The STAS domain protein from Streptomyces posed a problem of mixed chemistry. On the largely helical site considered here, methionines and leucines lay among serines, threonines and charged residues, so a binder had to cover the greasy side chains without stranding the polar ones. All structures and binding effects described here were computed, and none was measured.

The target sequence was: MTTHPEQHLQLTTVDTQDSVHIDIRGDLDYLSADALVEEATAQLTERPALTDLHLGCSGLEAIDSMGLSALLMIHRHTSVAGVRLHLDDRPGTLDRILHLTGTLEYLTSSPPSRTTQLMNDNAPASRPTRLDSNT

The starting binder, a 92-residue minibinder, was: SSAEEFIDEIEDLIREAEEIIEKTKDPEKRRAKLQDIVQDLLLVIVRMREENLSKEELKEILKELKKLAESLDSRFRKYLEELINFLEEQAQ

Folding the sequences together gives this model.
Amino acid sequence: MTTHPEQHLQLTTVDTQDSVHIDIRGDLDYLSADALVEEATAQLTERPALTDLHLGCSGLEAIDSMGLSALLMIHRHTSVAGVRLHLDDRPGTLDRILHLTGTLEYLTSSPPSRTTQLMNDNAPASRPTRLDSNT
Amino acid sequence: SSAEEFIDEIEDLIREAEEIIEKTKDPEKRRAKLQDIVQDLLLVIVRMREENLSKEELKEILKELKKLAESLDSRFRKYLEELINFLEEQAQ
């Protein structure tokens, strides 16, 4: 099973009650970025109760600036949806690129979702509604 | 200055990307050539981060990155614009 007729990217999605895990194998680049973004976006749309999206990175072999942009876009989408993004099992080469480009903290723990910035840890909602957009 | 060097590099990438898109019609060959361009762009971004560029210098470089995005198809443009927006936020 493939999500794209790509020569070098394979995605495997496994879901649980509140989490989805997308295992990434191969190259994340200009040719394959859409496949990952579309899969992540579909999971966010199909699972409104989702709290955590895990991207399993152990099989990631290479990334270019478009692949980096795809991760940034996914992070923005998960943040808007109130879903925590996890980049699991990052290879050292991915960590190095994220560090050198200044994106590591943003993608793993730095820029909070808008809900997190607006909340004082006493908010009850597990995920924000979009109707709270001004808060 | 360092900003002029980065702008020149990005302008070279723009010319090369435009030429690849116009003259390489085989999708597989085009993808391979564009991957090389996009890897070179990543190295430019890493080098930009290593320089202590002023806010104004970064804005000038980001203008050239936007031109690169506009010279490419809508899919490449979408992703490059996401990266540009991130860099703009970091430059504030």

The binder presented its second and fourth helices to the site. Each variant was made by mutating the parent, meaning the best design up to that point, and was compared with it.

Changing R to H at position 31 and R to K at position 49 appeared neutral for predicted binding. On the second helix, H31 kept the arginine's packing against target L31 and added Y30, while K49 still rested on target T101. Elsewhere, binder K78 lost touch with target M73. The exchanges were modest, and the parent was retained.

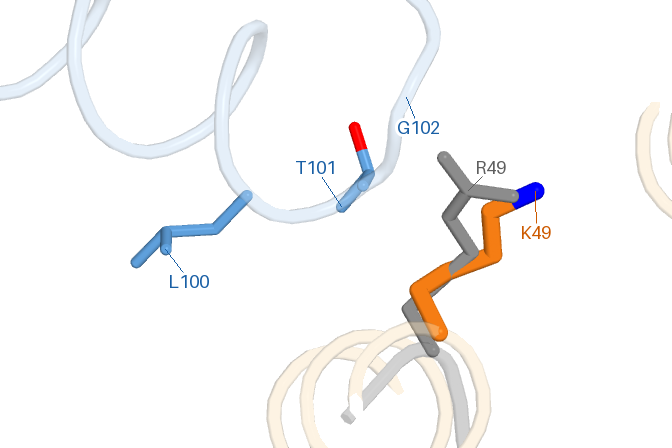
R to K at position 49 beside target L100, T101 and G102, with the old side chain gray, the new one orange and target residues blue. Each close-up shows one of several predicted models, with close polar atoms joined by dashes; the text goes by what most predictions agree on, which may be fewer bonds.

The pairing of R to E at position 49 with L to R at position 83 was likely a severe setback, and no reliable complex was predicted. The first mutation reversed the charge beside target T101. The second put a charge on the fourth helix where leucine had grazed target L68, S69 and L72, a mostly nonpolar patch that might have made it costly to bury.

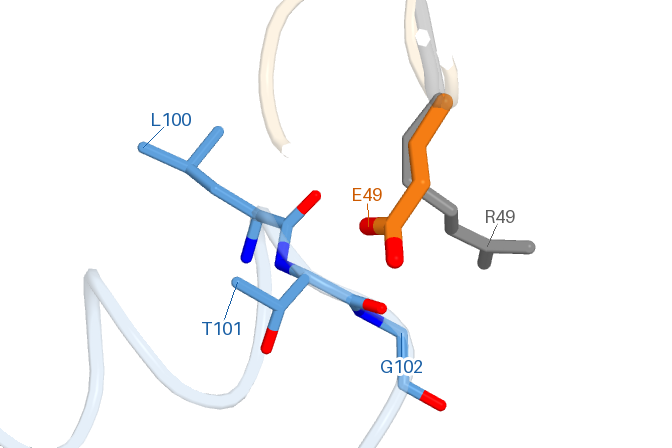
R to E at position 49, laid onto the parent's pose, near target L100, T101 and G102.

With Q to I at position 35 and F to L at position 86, the variant bound far more weakly than the parent in the model, finding no convincing pose. Isoleucine could not reproduce the glutamine's hydrogen bond to target D29, and leucine offered less surface than the ring that had lain against target L72, T103 and Y106. Either loss could have been responsible.

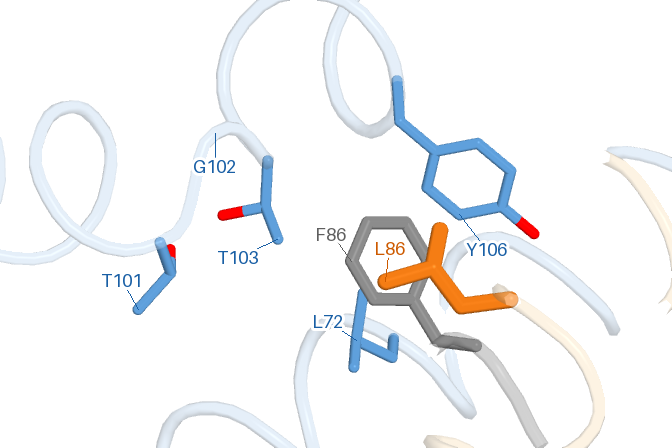
F to L at position 86, with target L72, T103 and Y106.

For L to F at position 42, F to H at position 76 and E to L at position 82, the computed effect was strongly unfavorable, leaving the binder's placement uncertain. A rigid ring replaced the leucine against target D64 and S65, and a polar ring replaced the phenylalanine against target Y30 and M66. Leucine at 82 also removed the charge needed for a salt bridge to target R76.

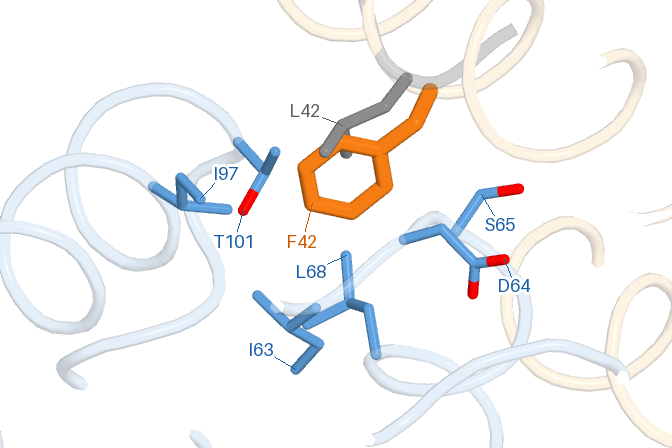
L to F at position 42, laid onto the parent's pose, near target D64, S65 and L68.

The variant carrying V to I at position 46 and R to H at position 49 was expected to bind more strongly than the parent. Valine had touched only target L100, whereas the longer isoleucine also reached T101. Histidine kept the arginine's contact with target T101 and added G102, plausibly because a flat ring can lie close to a glycine. Both mutations were carried forward.

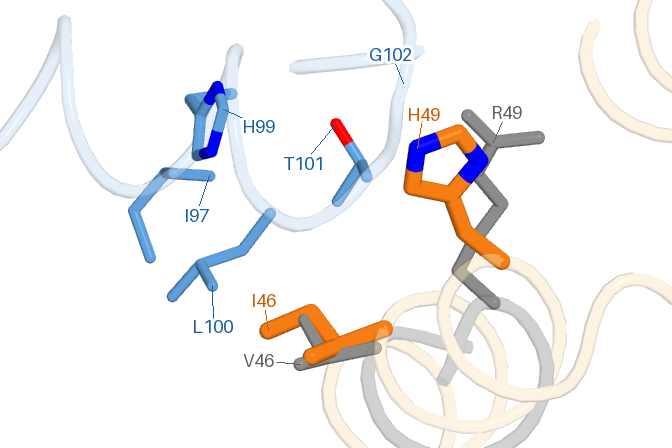
V to I at position 46 and R to H at position 49, with target L100, T101 and G102.

When L to Y at position 42 and I to M at position 45 were applied, predicted binding went down. Tyrosine retained the leucine's contacts with target D64, S65 and I97, added I63 and L68, and hydrogen-bonded to the D64 backbone. M45 reached target L68 as well as T101. The added contacts did not explain the decline.

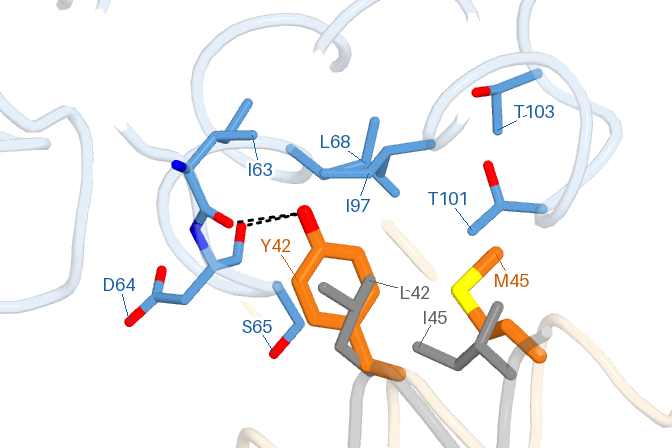
L to Y at position 42 and I to M at position 45, with target I63, D64, S65, L68, I97 and T101.

Changing I to Y at position 46 and F to M at position 76 appeared to compromise modelled binding. Y46 held on to target L100 but lost T101. M76 met target Y30 and M66 as phenylalanine had, though perhaps less snugly than a flat ring. A hydrogen bond gained between binder D73 and target Y30 did not offset the changes.

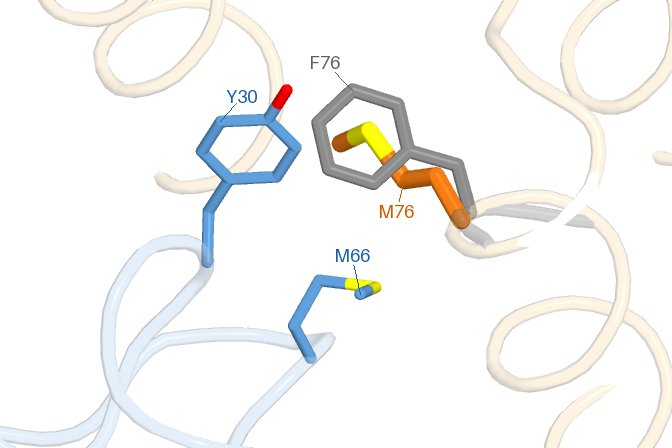
F to M at position 76, with target Y30 and M66.

The combination of R to V at position 31 and L to E at position 42 was likely a major setback, with no dependable binding mode predicted. Valine was much shorter than the arginine that had packed against target Y30. Glutamate brought a negative charge to where leucine had touched target D64, S65 and I97, so repulsion from the aspartate was a plausible cause.

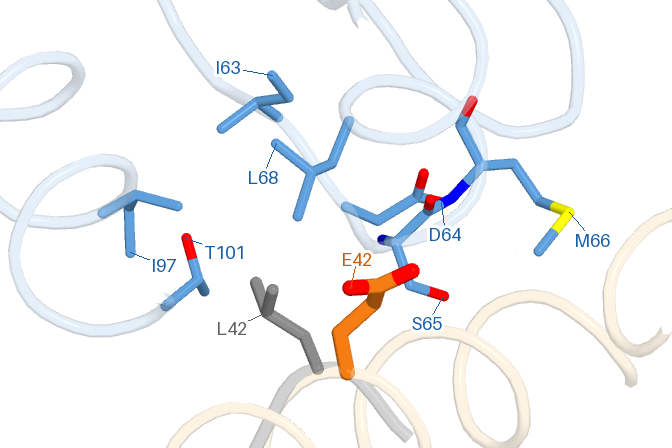
L to E at position 42, laid onto the parent's pose, near target D64, S65 and I97.

With E to I at position 82 and F to A at position 86, the variant was computed to bind much more weakly than the parent and could not be placed with confidence. Isoleucine might have replaced the glutamate's packing on target L72 and M73, but could not pair with R76. Alanine removed the ring that had covered target L72, T103 and Y106.

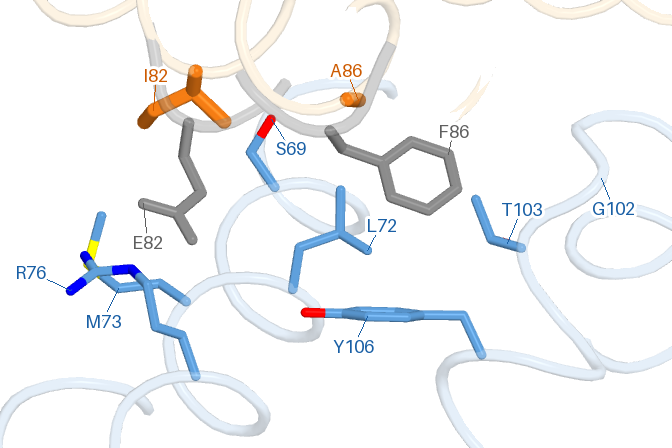
E to I at position 82 and F to A at position 86, laid onto the parent's pose, near target L72, M73, R76, T103 and Y106.

For L to M at position 42 and E to D at position 89, the predicted effect was favorable. Methionine preserved the contacts with target D64, S65 and I97 and extended to L68, its unbranched chain perhaps adapting where rings could not. Neither acid at 89 touched the target steadily, which pointed toward the methionine without proving its role. Both mutations entered the parent.

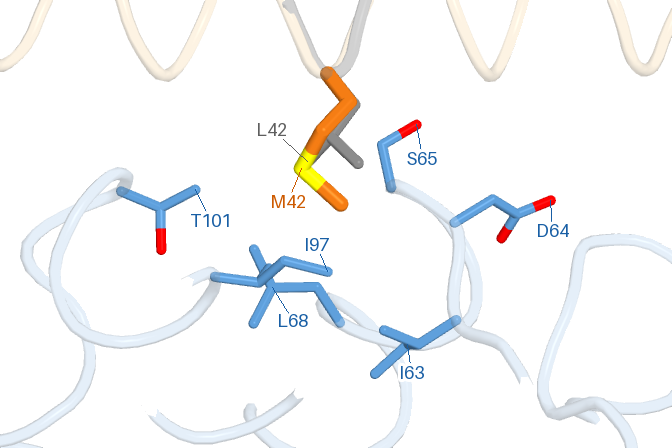
L to M at position 42, with target D64, S65, L68 and I97.

The variant bearing L to S at position 41, I to H at position 46 and Y to W at position 79 was expected to bind far more weakly, and its pose was unresolved. The first two mutations made nonpolar positions polar, near target S65 and L100 respectively. Y79 had nestled among target A33, V37, M66, S69, A70 and M73 while hydrogen-bonding to D34. Tryptophan was bulkier and lacked its hydroxyl.

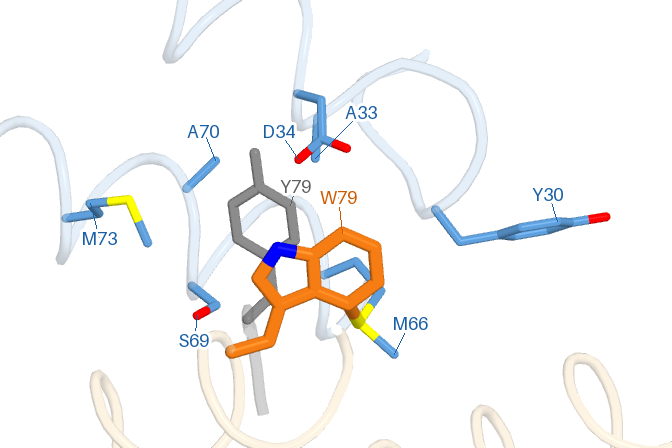
Y to W at position 79, with target A33, D34, M66, S69, A70 and M73.

When M to Y at position 42, E to L at position 82 and Q to W at position 92 were introduced, predicted binding fell steeply and no credible pose remained. The variant surrendered both the flexible chain against target L68 and I97 and the salt bridge to target R76. The terminal Q92 had made no lasting target contact.

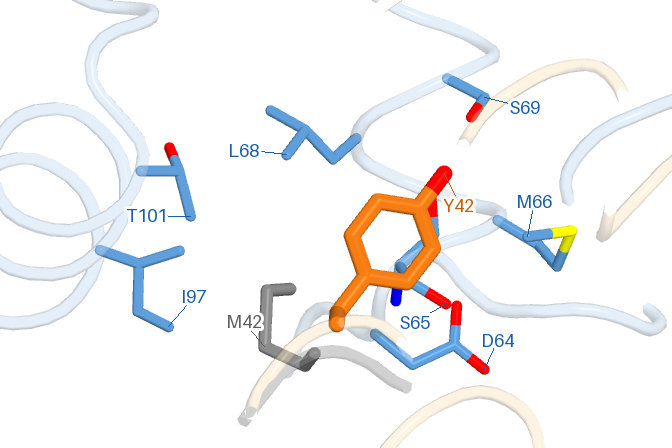
M to Y at position 42, laid onto the parent's pose, near target D64, S65, L68 and I97.

Changing R to E at position 15 and Q to N at position 39 appeared to boost modelled binding. Position 15, on the first helix, made no steady contact before or after. N39 brushed target D64, which the glutamine had not, while binder Q35 gained a hydrogen bond to D64 and binder V38 lost its packing on target S65. These small shifts offered only a partial explanation. Both mutations were kept.

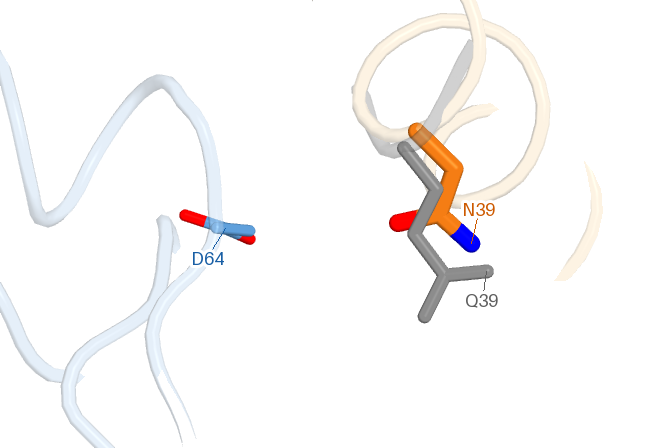
Q to N at position 39, with target D64.

Together, K to E at position 78, L to F at position 83 and F to R at position 86 were likely a large setback, yielding no trustworthy predicted complex. The charge reversal replaced a salt bridge to target D34 with probable repulsion, and arginine displaced the ring against target L72, T103 and Y106. Any effect of enlarging residue 83, near target S69 and L72, could not be separated from these.

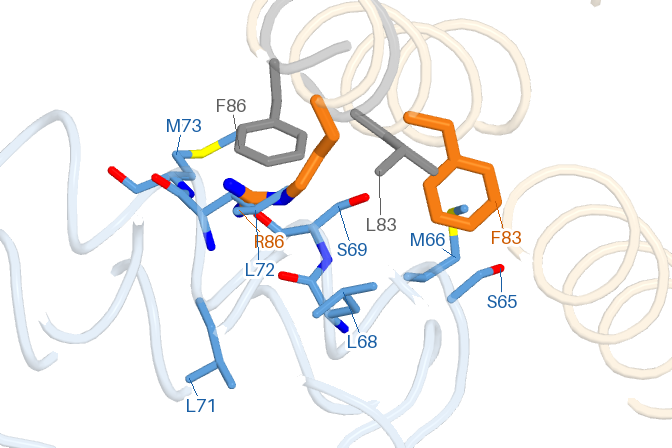
F to R at position 86 and L to F at position 83, laid onto the parent's pose, near target L68, S69 and L72.

With I to L at position 46 and Y to W at position 79, the variant bound far more weakly than the parent in the calculation and had no settled pose. Leucine merely rearranged the carbons that had met target L100. Suspicion therefore fell on tryptophan, which again disturbed the tyrosine's packing and hydrogen bonding around target A33 and D34, although it was never tried alone.

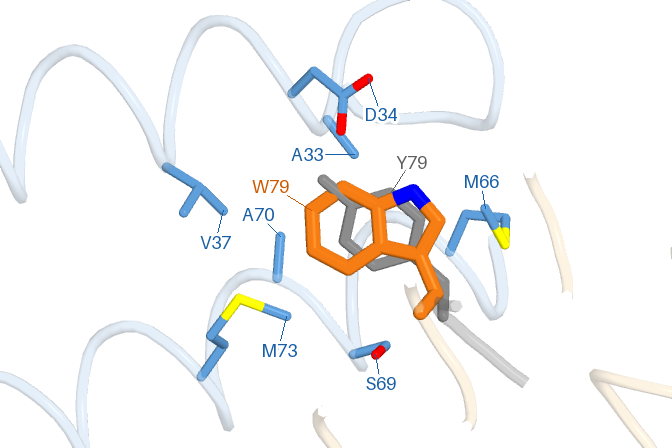
Y to W at position 79, with target A33, D34, V37, M66, S69, A70 and M73.

For A to M at position 32, L to Q at position 41 and F to H at position 76, the computed effect was unfavorable. Position 32 remained without steady contact, Q41 traded packing on target S65 for a hydrogen bond, and H76 still met target Y30 and M66. Binder L83 gained packing on target L68 and L72, but binder V38 lost its hold on target D64, S65 and M66, suggesting that the second helix had shifted.

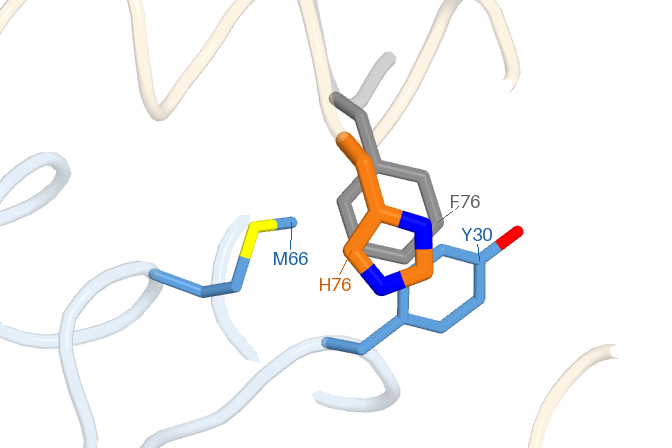
F to H at position 76, with target Y30 and M66.

The variant with H to Y at position 49 and E to I at position 82 was expected to bind much more weakly than the parent. Y49 kept target T101 and G102 but lost L100, and binder L41 slipped off target S65. I82 packed on target L72 and M73 and added S69, yet forfeited the salt bridge to R76. Extra nonpolar contact seemed a poor substitute for that charge pair.

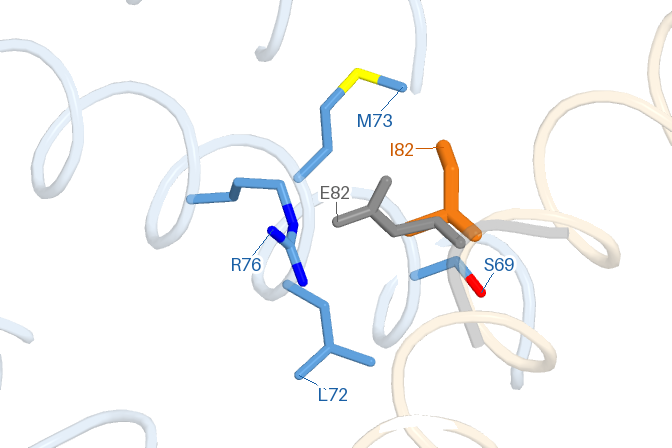
E to I at position 82, with target S69, L72, M73 and R76.

When V to M at position 38, L to F at position 83 and N to Y at position 85 were applied, predicted binding went up. M38 kept the backbone hydrogen bond to target S65 and the packing on M66, but left D64. F83 lay against target S65, L68, S69 and L72, apparently filling space that leucine had only skimmed, and Y85 made a new contact with target R76. Binder N39 gained hydrogen bonds to target S65, while binder R31, Q35 and L41 lost contacts with target L31, D64 and S65 respectively. All three mutations were retained, with the credit shared.

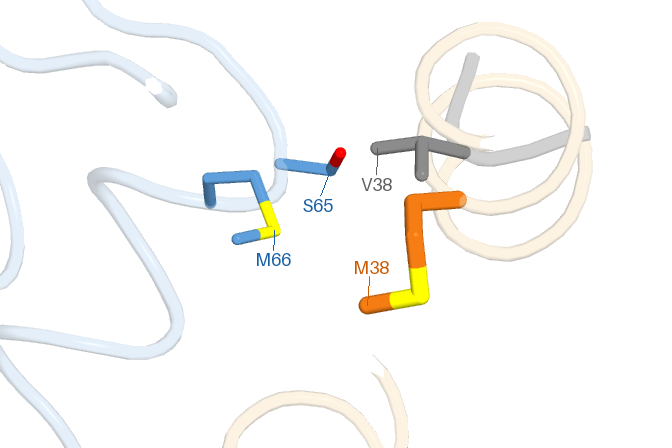
V to M at position 38, with the old binder laid onto the new pose, beside target S65 and M66.

This variant was the best design overall, with a confidently modelled interface and far better predicted binding than the start. Its sequence was: SSAEEFIDEIEDLIEEAEEIIEKTKDPEKRRAKLQDIMNDLMLVIIRMHEENLSKEELKEILKELKKLAESLDSRFRKYLEEFIYFLEDQAQ

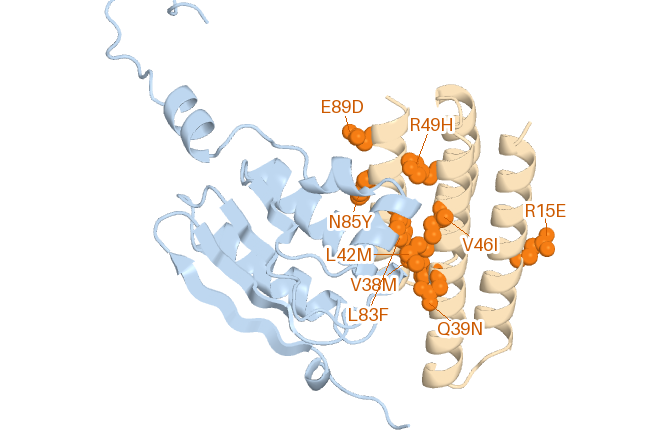
The final complex, with the target pale blue, the binder pale orange and side chains that differ from the start shown as orange spheres.

The predictions favored a fourth helix that combined aromatic packing with complementary charge. Binder Y79 sat among target A33, M66, S69, A70 and M73 and hydrogen-bonded to D34. Phenylalanines at 76, 83 and 86 covered target Y30 and M66, L68 and L72, and T103 and Y106 respectively. Binder R75 and K78 paired with target D34, while binder E82 paired with target R76, against which Y85 also packed.

On the second helix, the predictions favored flexible methionines at 38 and 42 against target residues D64 to L68, and a short amide at 39 to hydrogen-bond with target S65. Isoleucine at 46 and histidine at 49 suited the target stretch from L100 to G102. They disfavored variants with a ring or an acid at 42, tryptophan at 79, a nonpolar residue at 82, a reversed charge at 78, or a replacement for phenylalanine at 76 or 86. Because mutations always came in groups, each of these preferences remained an inference.